# Side-chain chemistry of a minibinder against an XRE family regulator

A histidine at the end of a helix, flanked by an asparagine and an aspartate, is the most distinctive residue of this site on an XRE family transcriptional regulator from Faecalibacillus intestinalis. All structures and binding changes here are computed, with none measured.

Target: MILTEEIENSLKNEADIIRKSGLERTYAYKIIRGEKGKNAKDKIYRLALAMNLTQKETNHLLSLNNAGDLYPHNARDLILLNGLLKKQTVEEVNIELYNHDLEPLKD

Starting binder, 88 residues: QLTPTPTAKLQERKGVKPVLKEVRPKDTGLTLFIIGSAKKLKPSTVDVLVEDKDGDVILLTAQLKDKKGTAEATLDGDTLTVKVTLNQ

The binder initially lays its strands across the target's helices, with Leu20, Phe33, Ile35, Leu49, Val57 and Leu59 covering a nonpolar patch that includes target Pro72, Leu78, Ile79, Leu81 and Leu85. Every substitution is in the binder, and each variant is compared with the parent, meaning the best design so far.

## p.Gly55Leu/p.Asp56Asn

The predicted consequence of p.Gly55Leu/p.Asp56Asn is roughly preserved binding. Asn56 replaces a salt bridge to target Lys56 with a hydrogen bond. Leu55 only grazes target Gln55, and the backbone hydrogen bonds from binder positions 55 and 57 to that glutamine disappear. These polar contacts seem dispensable here, but the starting design remains the parent.

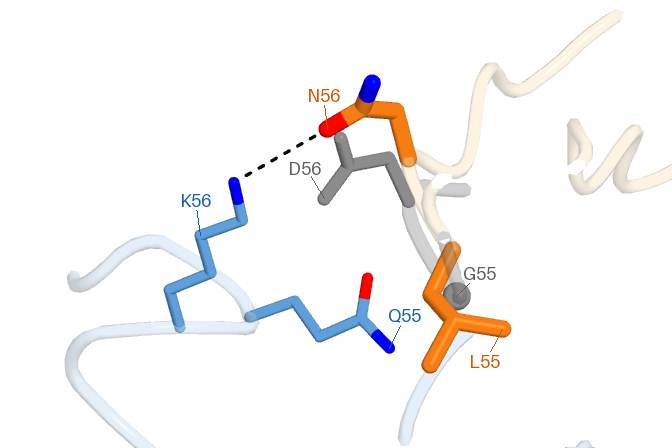
Substitutions p.Gly55Leu/p.Asp56Asn beside target Gln55 and Lys56, with old side chains gray, new ones orange and target residues blue. Each close-up shows one of several predicted models, with close polar atoms joined by dashes; the text follows the consensus of the predictions, so the two can differ.

## p.Arg13Lys/p.Asp47Ser

What p.Arg13Lys/p.Asp47Ser does to predicted binding is strengthen it. The parent's Asp47 hydrogen-bonds to target Asn82 and forms a salt bridge with Lys86, whereas Ser47 hydrogen-bonds to both. Position 13 has no lasting contact either way. Elsewhere, binder Lys17 loses its salt bridge to target Asp101, and binder Leu49 leaves target Leu81.

A small hydroxyl may be cheaper to shield from water than a carboxylate, though the serine is not tested alone. Both substitutions carry forward.

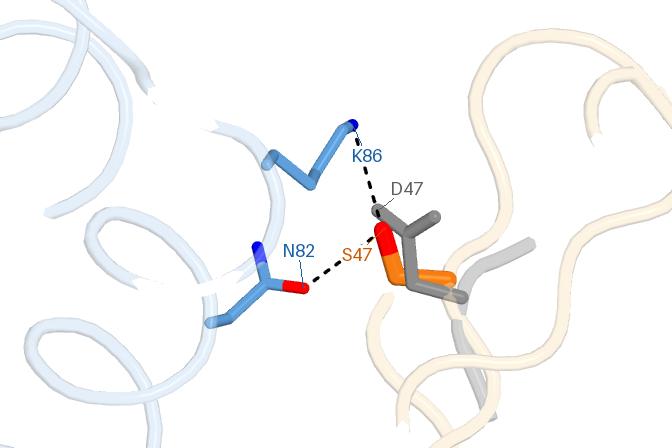
Substitution p.Asp47Ser beside target Asn82 and Lys86.

## p.Pro18Arg/p.Leu20Ile/p.Asn87Pro

In the p.Pro18Arg/p.Leu20Ile/p.Asn87Pro variant, the modelled interaction with the target is strengthened. Arg18 rests on target His100, as proline does, and also hydrogen-bonds to the backbone of Asn99. Position 20 moves from target Ala75 to Ile79 and His100, while position 87 stays out of the interface. Binder Lys13 and Lys14 gain salt bridges to target Asp101.

Arginine's reach and isoleucine's branching plausibly seat this strand better, but their shares cannot be separated. This becomes the parent.

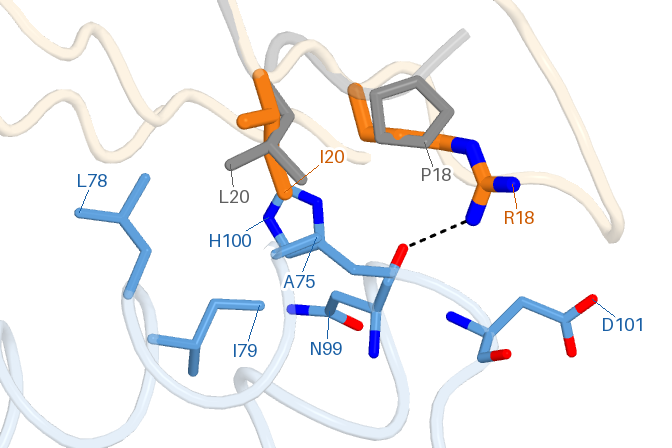
Substitutions p.Pro18Arg/p.Leu20Ile among target Ala75, Ile79, Asn99, His100 and Asp101.

## p.Lys14Arg/p.Val19Leu/p.Ser47Ala/p.Asp56Glu

With p.Lys14Arg/p.Val19Leu/p.Ser47Ala/p.Asp56Glu, computed affinity is sharply diminished versus the parent. Ala47 lacks the hydroxyl that bonds to target Asn82 and Lys86, Arg14 drops the salt bridge to target Asp101, and the binder shifts. Positions 19 and 56 only brush the target before and after. The lost polar contacts are the likeliest cause, and nothing is kept.

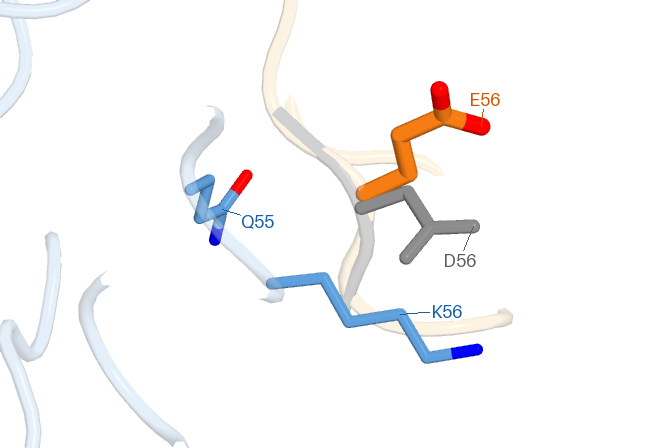
Substitution p.Asp56Glu near target Gln55 and Lys56.

## p.Lys21Ser/p.Glu51Met

For the p.Lys21Ser/p.Glu51Met variant, binding to the target is predicted to improve. Met51 trades glutamate's hydrogen bond to target His73 for packing against Pro72, whose ring suits a nonpolar neighbour. Position 21 makes no stable contact in either form.

Binder Glu22 and Phe33 also let go of His73. Meanwhile Arg18 gains a salt bridge to target Asp101, Ile20 reaches target Leu78, and Ser37 gains a backbone hydrogen bond to target Glu96. The benefit may therefore be spread across the interface. Both substitutions join the parent.

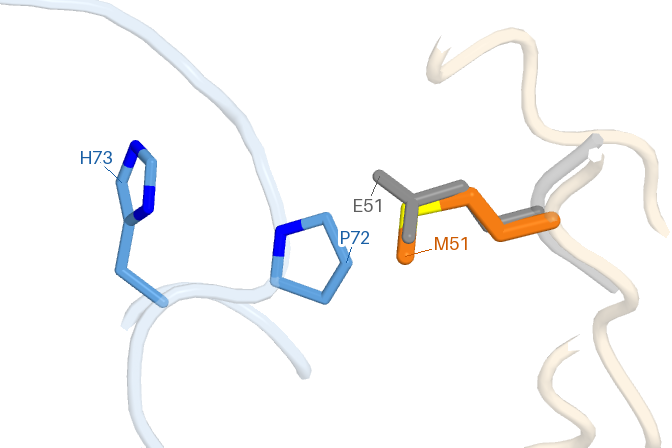
Substitution p.Glu51Met beside target Pro72 and His73.

## p.Arg18Gln/p.Phe33Leu

Once p.Arg18Gln/p.Phe33Leu is in the sequence, expected affinity is far lower. The variant cannot be placed reliably on the target, so any explanation rests on the parent's contacts. Glutamine cannot form arginine's salt bridge to target Asp101, and leucine offers target Pro72 and Leu78 less surface than phenylalanine. Either could matter, and the parent stands.

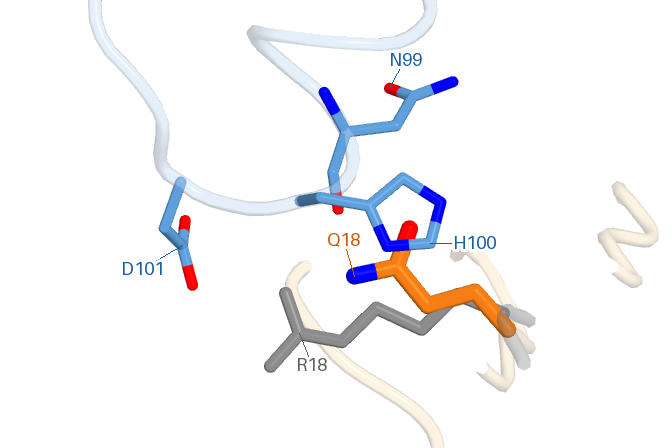
Substitution p.Arg18Gln, overlaid on the parent's pose, near target Asn99, His100 and Asp101.

## p.Arg18His/p.Ile20Arg/p.Gly55Ala/p.Leu59Gln

The computed consequence of p.Arg18His/p.Ile20Arg/p.Gly55Ala/p.Leu59Gln is greatly weakened binding. No dependable complex emerges. In the parent's arrangement, Arg20 would push a charge among target Ala75, Leu78 and Ile79, and Gln59 would bring an amide to target Leu85. His18 is shorter than arginine and mostly neutral, while Ala55 replaces a glycine that just skims target Tyr71. The set is dropped.

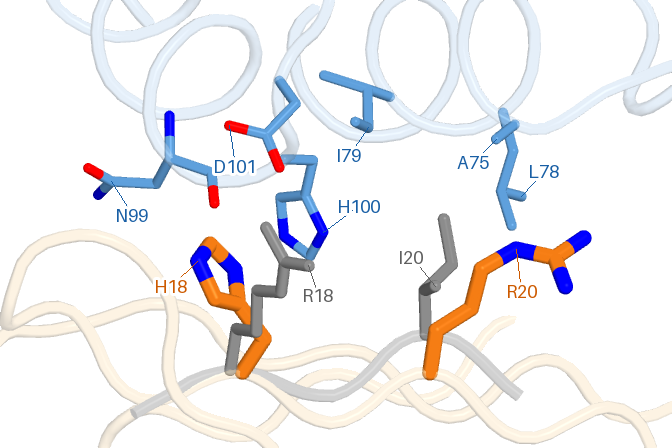
Substitutions p.Arg18His/p.Ile20Arg, overlaid on the parent's pose, near target Ala75, Leu78, Ile79, His100 and Asp101.

## p.Lys13Asn/p.Arg18Tyr/p.Ser37Tyr

What p.Lys13Asn/p.Arg18Tyr/p.Ser37Tyr does to modelled binding is weaken it severely. Asn13 hydrogen-bonds to target Asn99 and Asp101, and Tyr18 still lies against target His100, but neither keeps its salt bridge to Asp101. Tyr37 leans on target Glu96 and Asn99 without serine's hydrogen bonds.

Binder Ile35 gains contact with target Ile79, but Ile20 loses target Leu78 and Ser47 its bond to target Lys86. Aromatic packing apparently makes a poor replacement for charge pairing and hydrogen bonds at this acidic end. The parent stays.

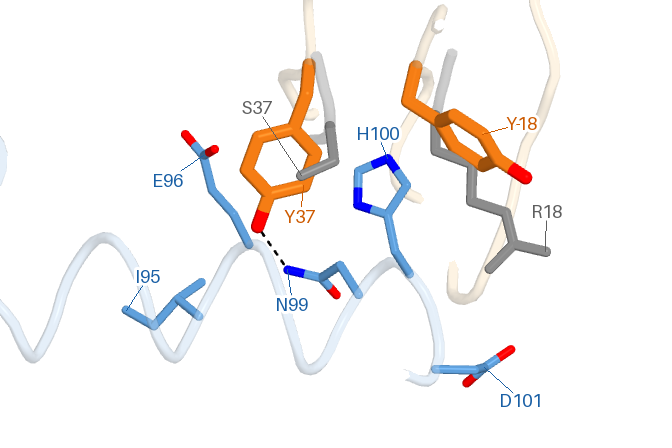
Substitutions p.Arg18Tyr/p.Ser37Tyr beside target Glu96, Asn99, His100 and Asp101.

## p.Phe33Met/p.Met51Arg/p.Val57Ala

In the p.Phe33Met/p.Met51Arg/p.Val57Ala variant, the predicted interaction is much weaker. Its geometry is uncertain, but the replaced residues cover target Pro72, Leu78 and Leu81 in the parent. Removing a ring, adding a charge and shortening valine probably erode that hydrophobic cover together. None is retained.

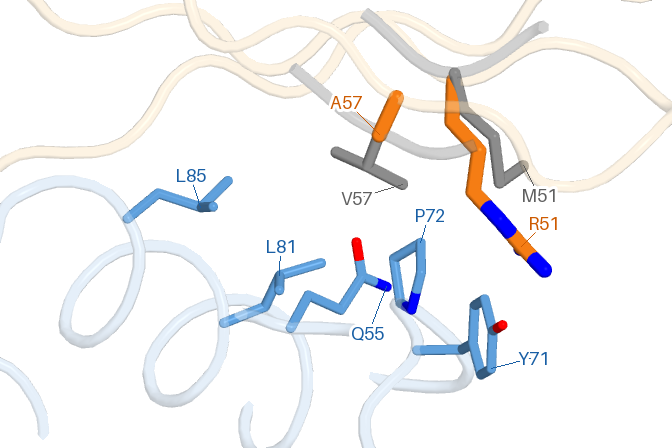
Substitutions p.Met51Arg/p.Val57Ala, overlaid on the parent's pose, near target Tyr71, Pro72 and Leu81.

## p.Arg18Asn/p.Val57Ser

With p.Arg18Asn/p.Val57Ser, predicted affinity falls far below the parent's. No trustworthy placement is found. Asparagine lacks the length and charge with which Arg18 spans target Asn99, His100 and Asp101, and serine is a small, polar partner for target Leu81. Both ends of the interface may suffer, and the parent is unchanged.

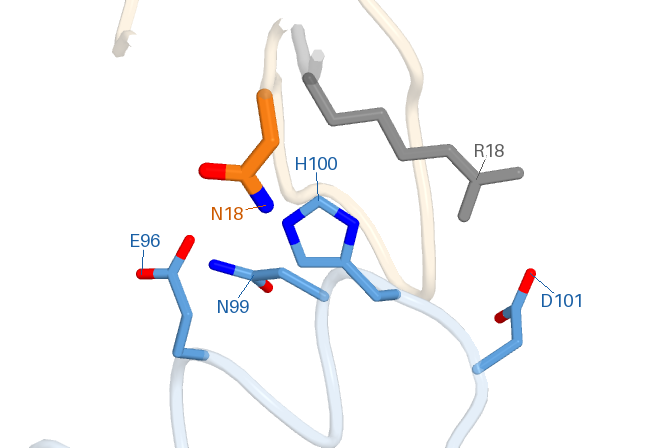
Substitution p.Arg18Asn, overlaid on the parent's pose, near target Glu96, Asn99, His100 and Asp101.

## p.Val16Leu/p.Ile20Asn/p.Val57Ile/p.Leu59Phe

For the p.Val16Leu/p.Ile20Asn/p.Val57Ile/p.Leu59Phe variant, binding is expected to deteriorate greatly. The complex is too uncertain to read. Asn20 is a natural suspect, since it puts an amide where isoleucine meets target Ala75, Leu78, Ile79 and His100. Larger side chains at 16, 57 and 59 could also crowd target Asn99, Leu81 and Leu85, respectively. The variant is set aside.

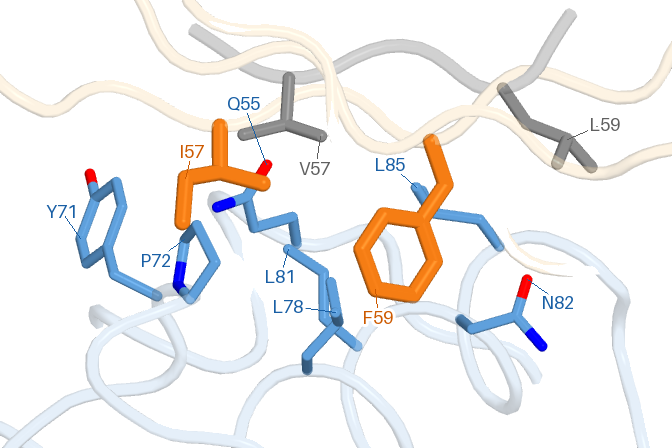
Substitutions p.Val57Ile/p.Leu59Phe, overlaid on the parent's pose, near target Pro72, Leu81, Asn82 and Leu85.

## p.Phe33Met/p.Leu49Tyr/p.Val57Thr/p.Leu59Met

Once p.Phe33Met/p.Leu49Tyr/p.Val57Thr/p.Leu59Met is in place, computed affinity is much lower. With no reliable arrangement to inspect, the cause is open. Tyr49 may be too bulky against target Asn82, Thr57 brings a hydroxyl toward target Leu81, and the flexible methionines may pack less firmly than the residues they replace. The parent is kept.

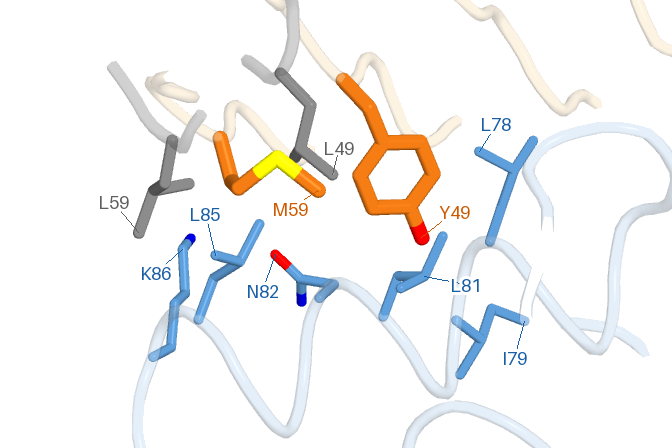
Substitutions p.Leu49Tyr/p.Leu59Met near target Leu81, Asn82, Leu85 and Lys86.

## p.Val16Asn/p.Val19Asn/p.Ser47Gln/p.Val57Thr

The expected consequence of p.Val16Asn/p.Val19Asn/p.Ser47Gln/p.Val57Thr is far weaker binding. The binder's position is unresolved. Gln47 may be too long to reproduce serine's bonds to target Asn82 and Lys86, and Thr57 again adds polarity beside target Leu81. Asparagine also favors strands less than valine does, which could unsettle the strand carrying Arg18. Nothing carries forward.

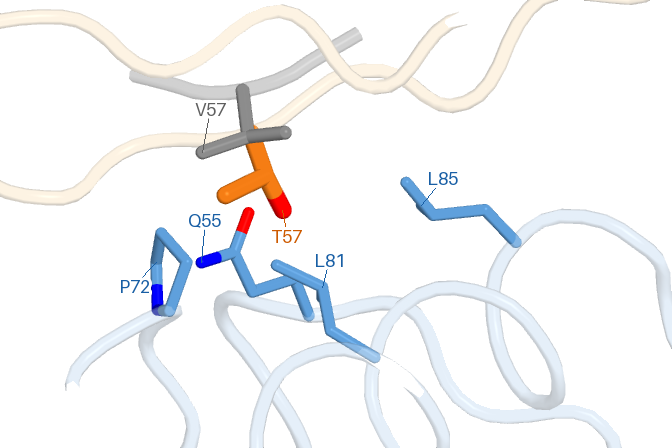
Substitution p.Val57Thr, overlaid on the parent's pose, near target Gln55, Pro72, Leu81 and Leu85.

## p.Arg18Phe/p.Ser37Lys

What p.Arg18Phe/p.Ser37Lys does to predicted binding is weaken it drastically. No convincing complex results. Phe18 might still lie on target His100, but its ring cannot replace arginine's hydrogen bond or salt bridge. Lys37 looks complementary to target Glu96, yet may not fit where serine sits so close. Neither is adopted.

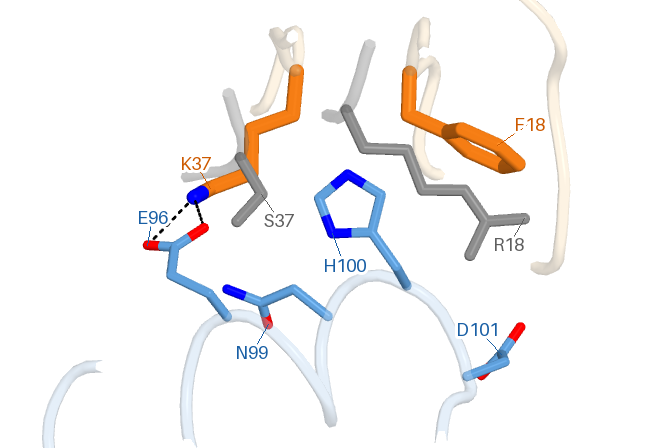
Substitutions p.Arg18Phe/p.Ser37Lys near target Glu96, Asn99, His100 and Asp101.

## p.Lys13Thr/p.Arg18Glu

In the p.Lys13Thr/p.Arg18Glu variant, the computed interaction is greatly weakened. Thr13 has no lasting contact, and Glu18 keeps only the packing against target His100, placing a negative charge near Asp101. Binder Ser37 loses its hydrogen bonds to target Glu96, and Ile20 comes off target Leu78. This suggests that the salt bridges to Asp101 also steady neighbouring contacts. The parent remains.

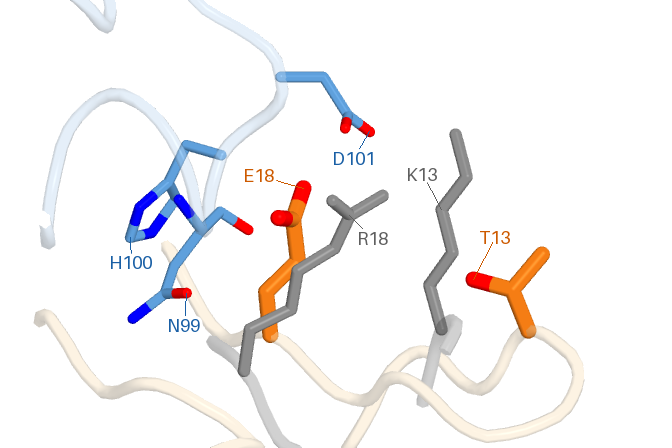
Substitutions p.Lys13Thr/p.Arg18Glu beside target Asn99, His100 and Asp101.

## p.Phe33Tyr/p.Asp56Glu/p.Val57Leu/p.Leu64Lys

With p.Phe33Tyr/p.Asp56Glu/p.Val57Leu/p.Leu64Lys, predicted affinity improves over the parent. Tyr33 preserves the ring's contact with target Pro72 and Leu78. Glu56 lies against target Gln55 and Lys56, where the shorter aspartate makes no consistent contact. Leu57 keeps target Leu81, reaches Pro72 and makes a backbone hydrogen bond to Gln55. Position 64 stays out of the interface.

The extra reach at 56 and 57 plausibly fills out this edge, although no substitution is isolated. All are kept.

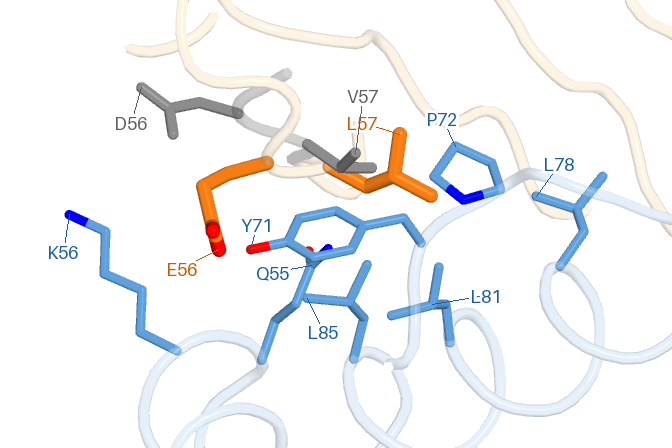
Substitutions p.Asp56Glu/p.Val57Leu among target Gln55, Lys56, Pro72 and Leu81.

## What this target wants

That variant is the best overall, with a confidently modelled interface and far better predicted binding than the start.

Final binder: QLTPTPTAKLQEKKGVKRVISEVRPKDTGLTLYIIGSAKKLKPSTVSVLVMDKDGELILLTAQKKDKKGTAEATLDGDTLTVKVTLPQ

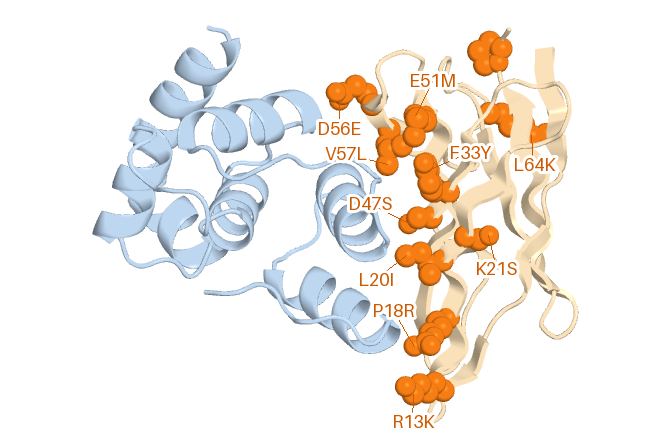
The whole final complex, with the target pale blue, the binder pale orange and side chains that differ from the start as orange spheres.

At the acidic end, the predictions favor Lys13 and Arg18 paired with target Asp101, with the arginine also engaging His100 and the Asn99 backbone. Every variant that replaces Arg18 fares far worse, although each carries other substitutions too. Small hydroxyl side chains suit the close polar contacts: Ser37 against target Glu96 and Asn99, and Ser47 against target Asn82 and Lys86.

Over the target's nonpolar patch, the models favor Ile20, an aromatic ring at 33, and aliphatic residues at 35, 49, 57 and 59, with Glu56 at the rim. The choices to avoid, judging from combined substitutions, are removing positive charge near target Asp101, enlarging either serine or deleting the hydroxyl at 47, losing the ring at 33, and putting polar side chains at binder positions 20, 57 or 59.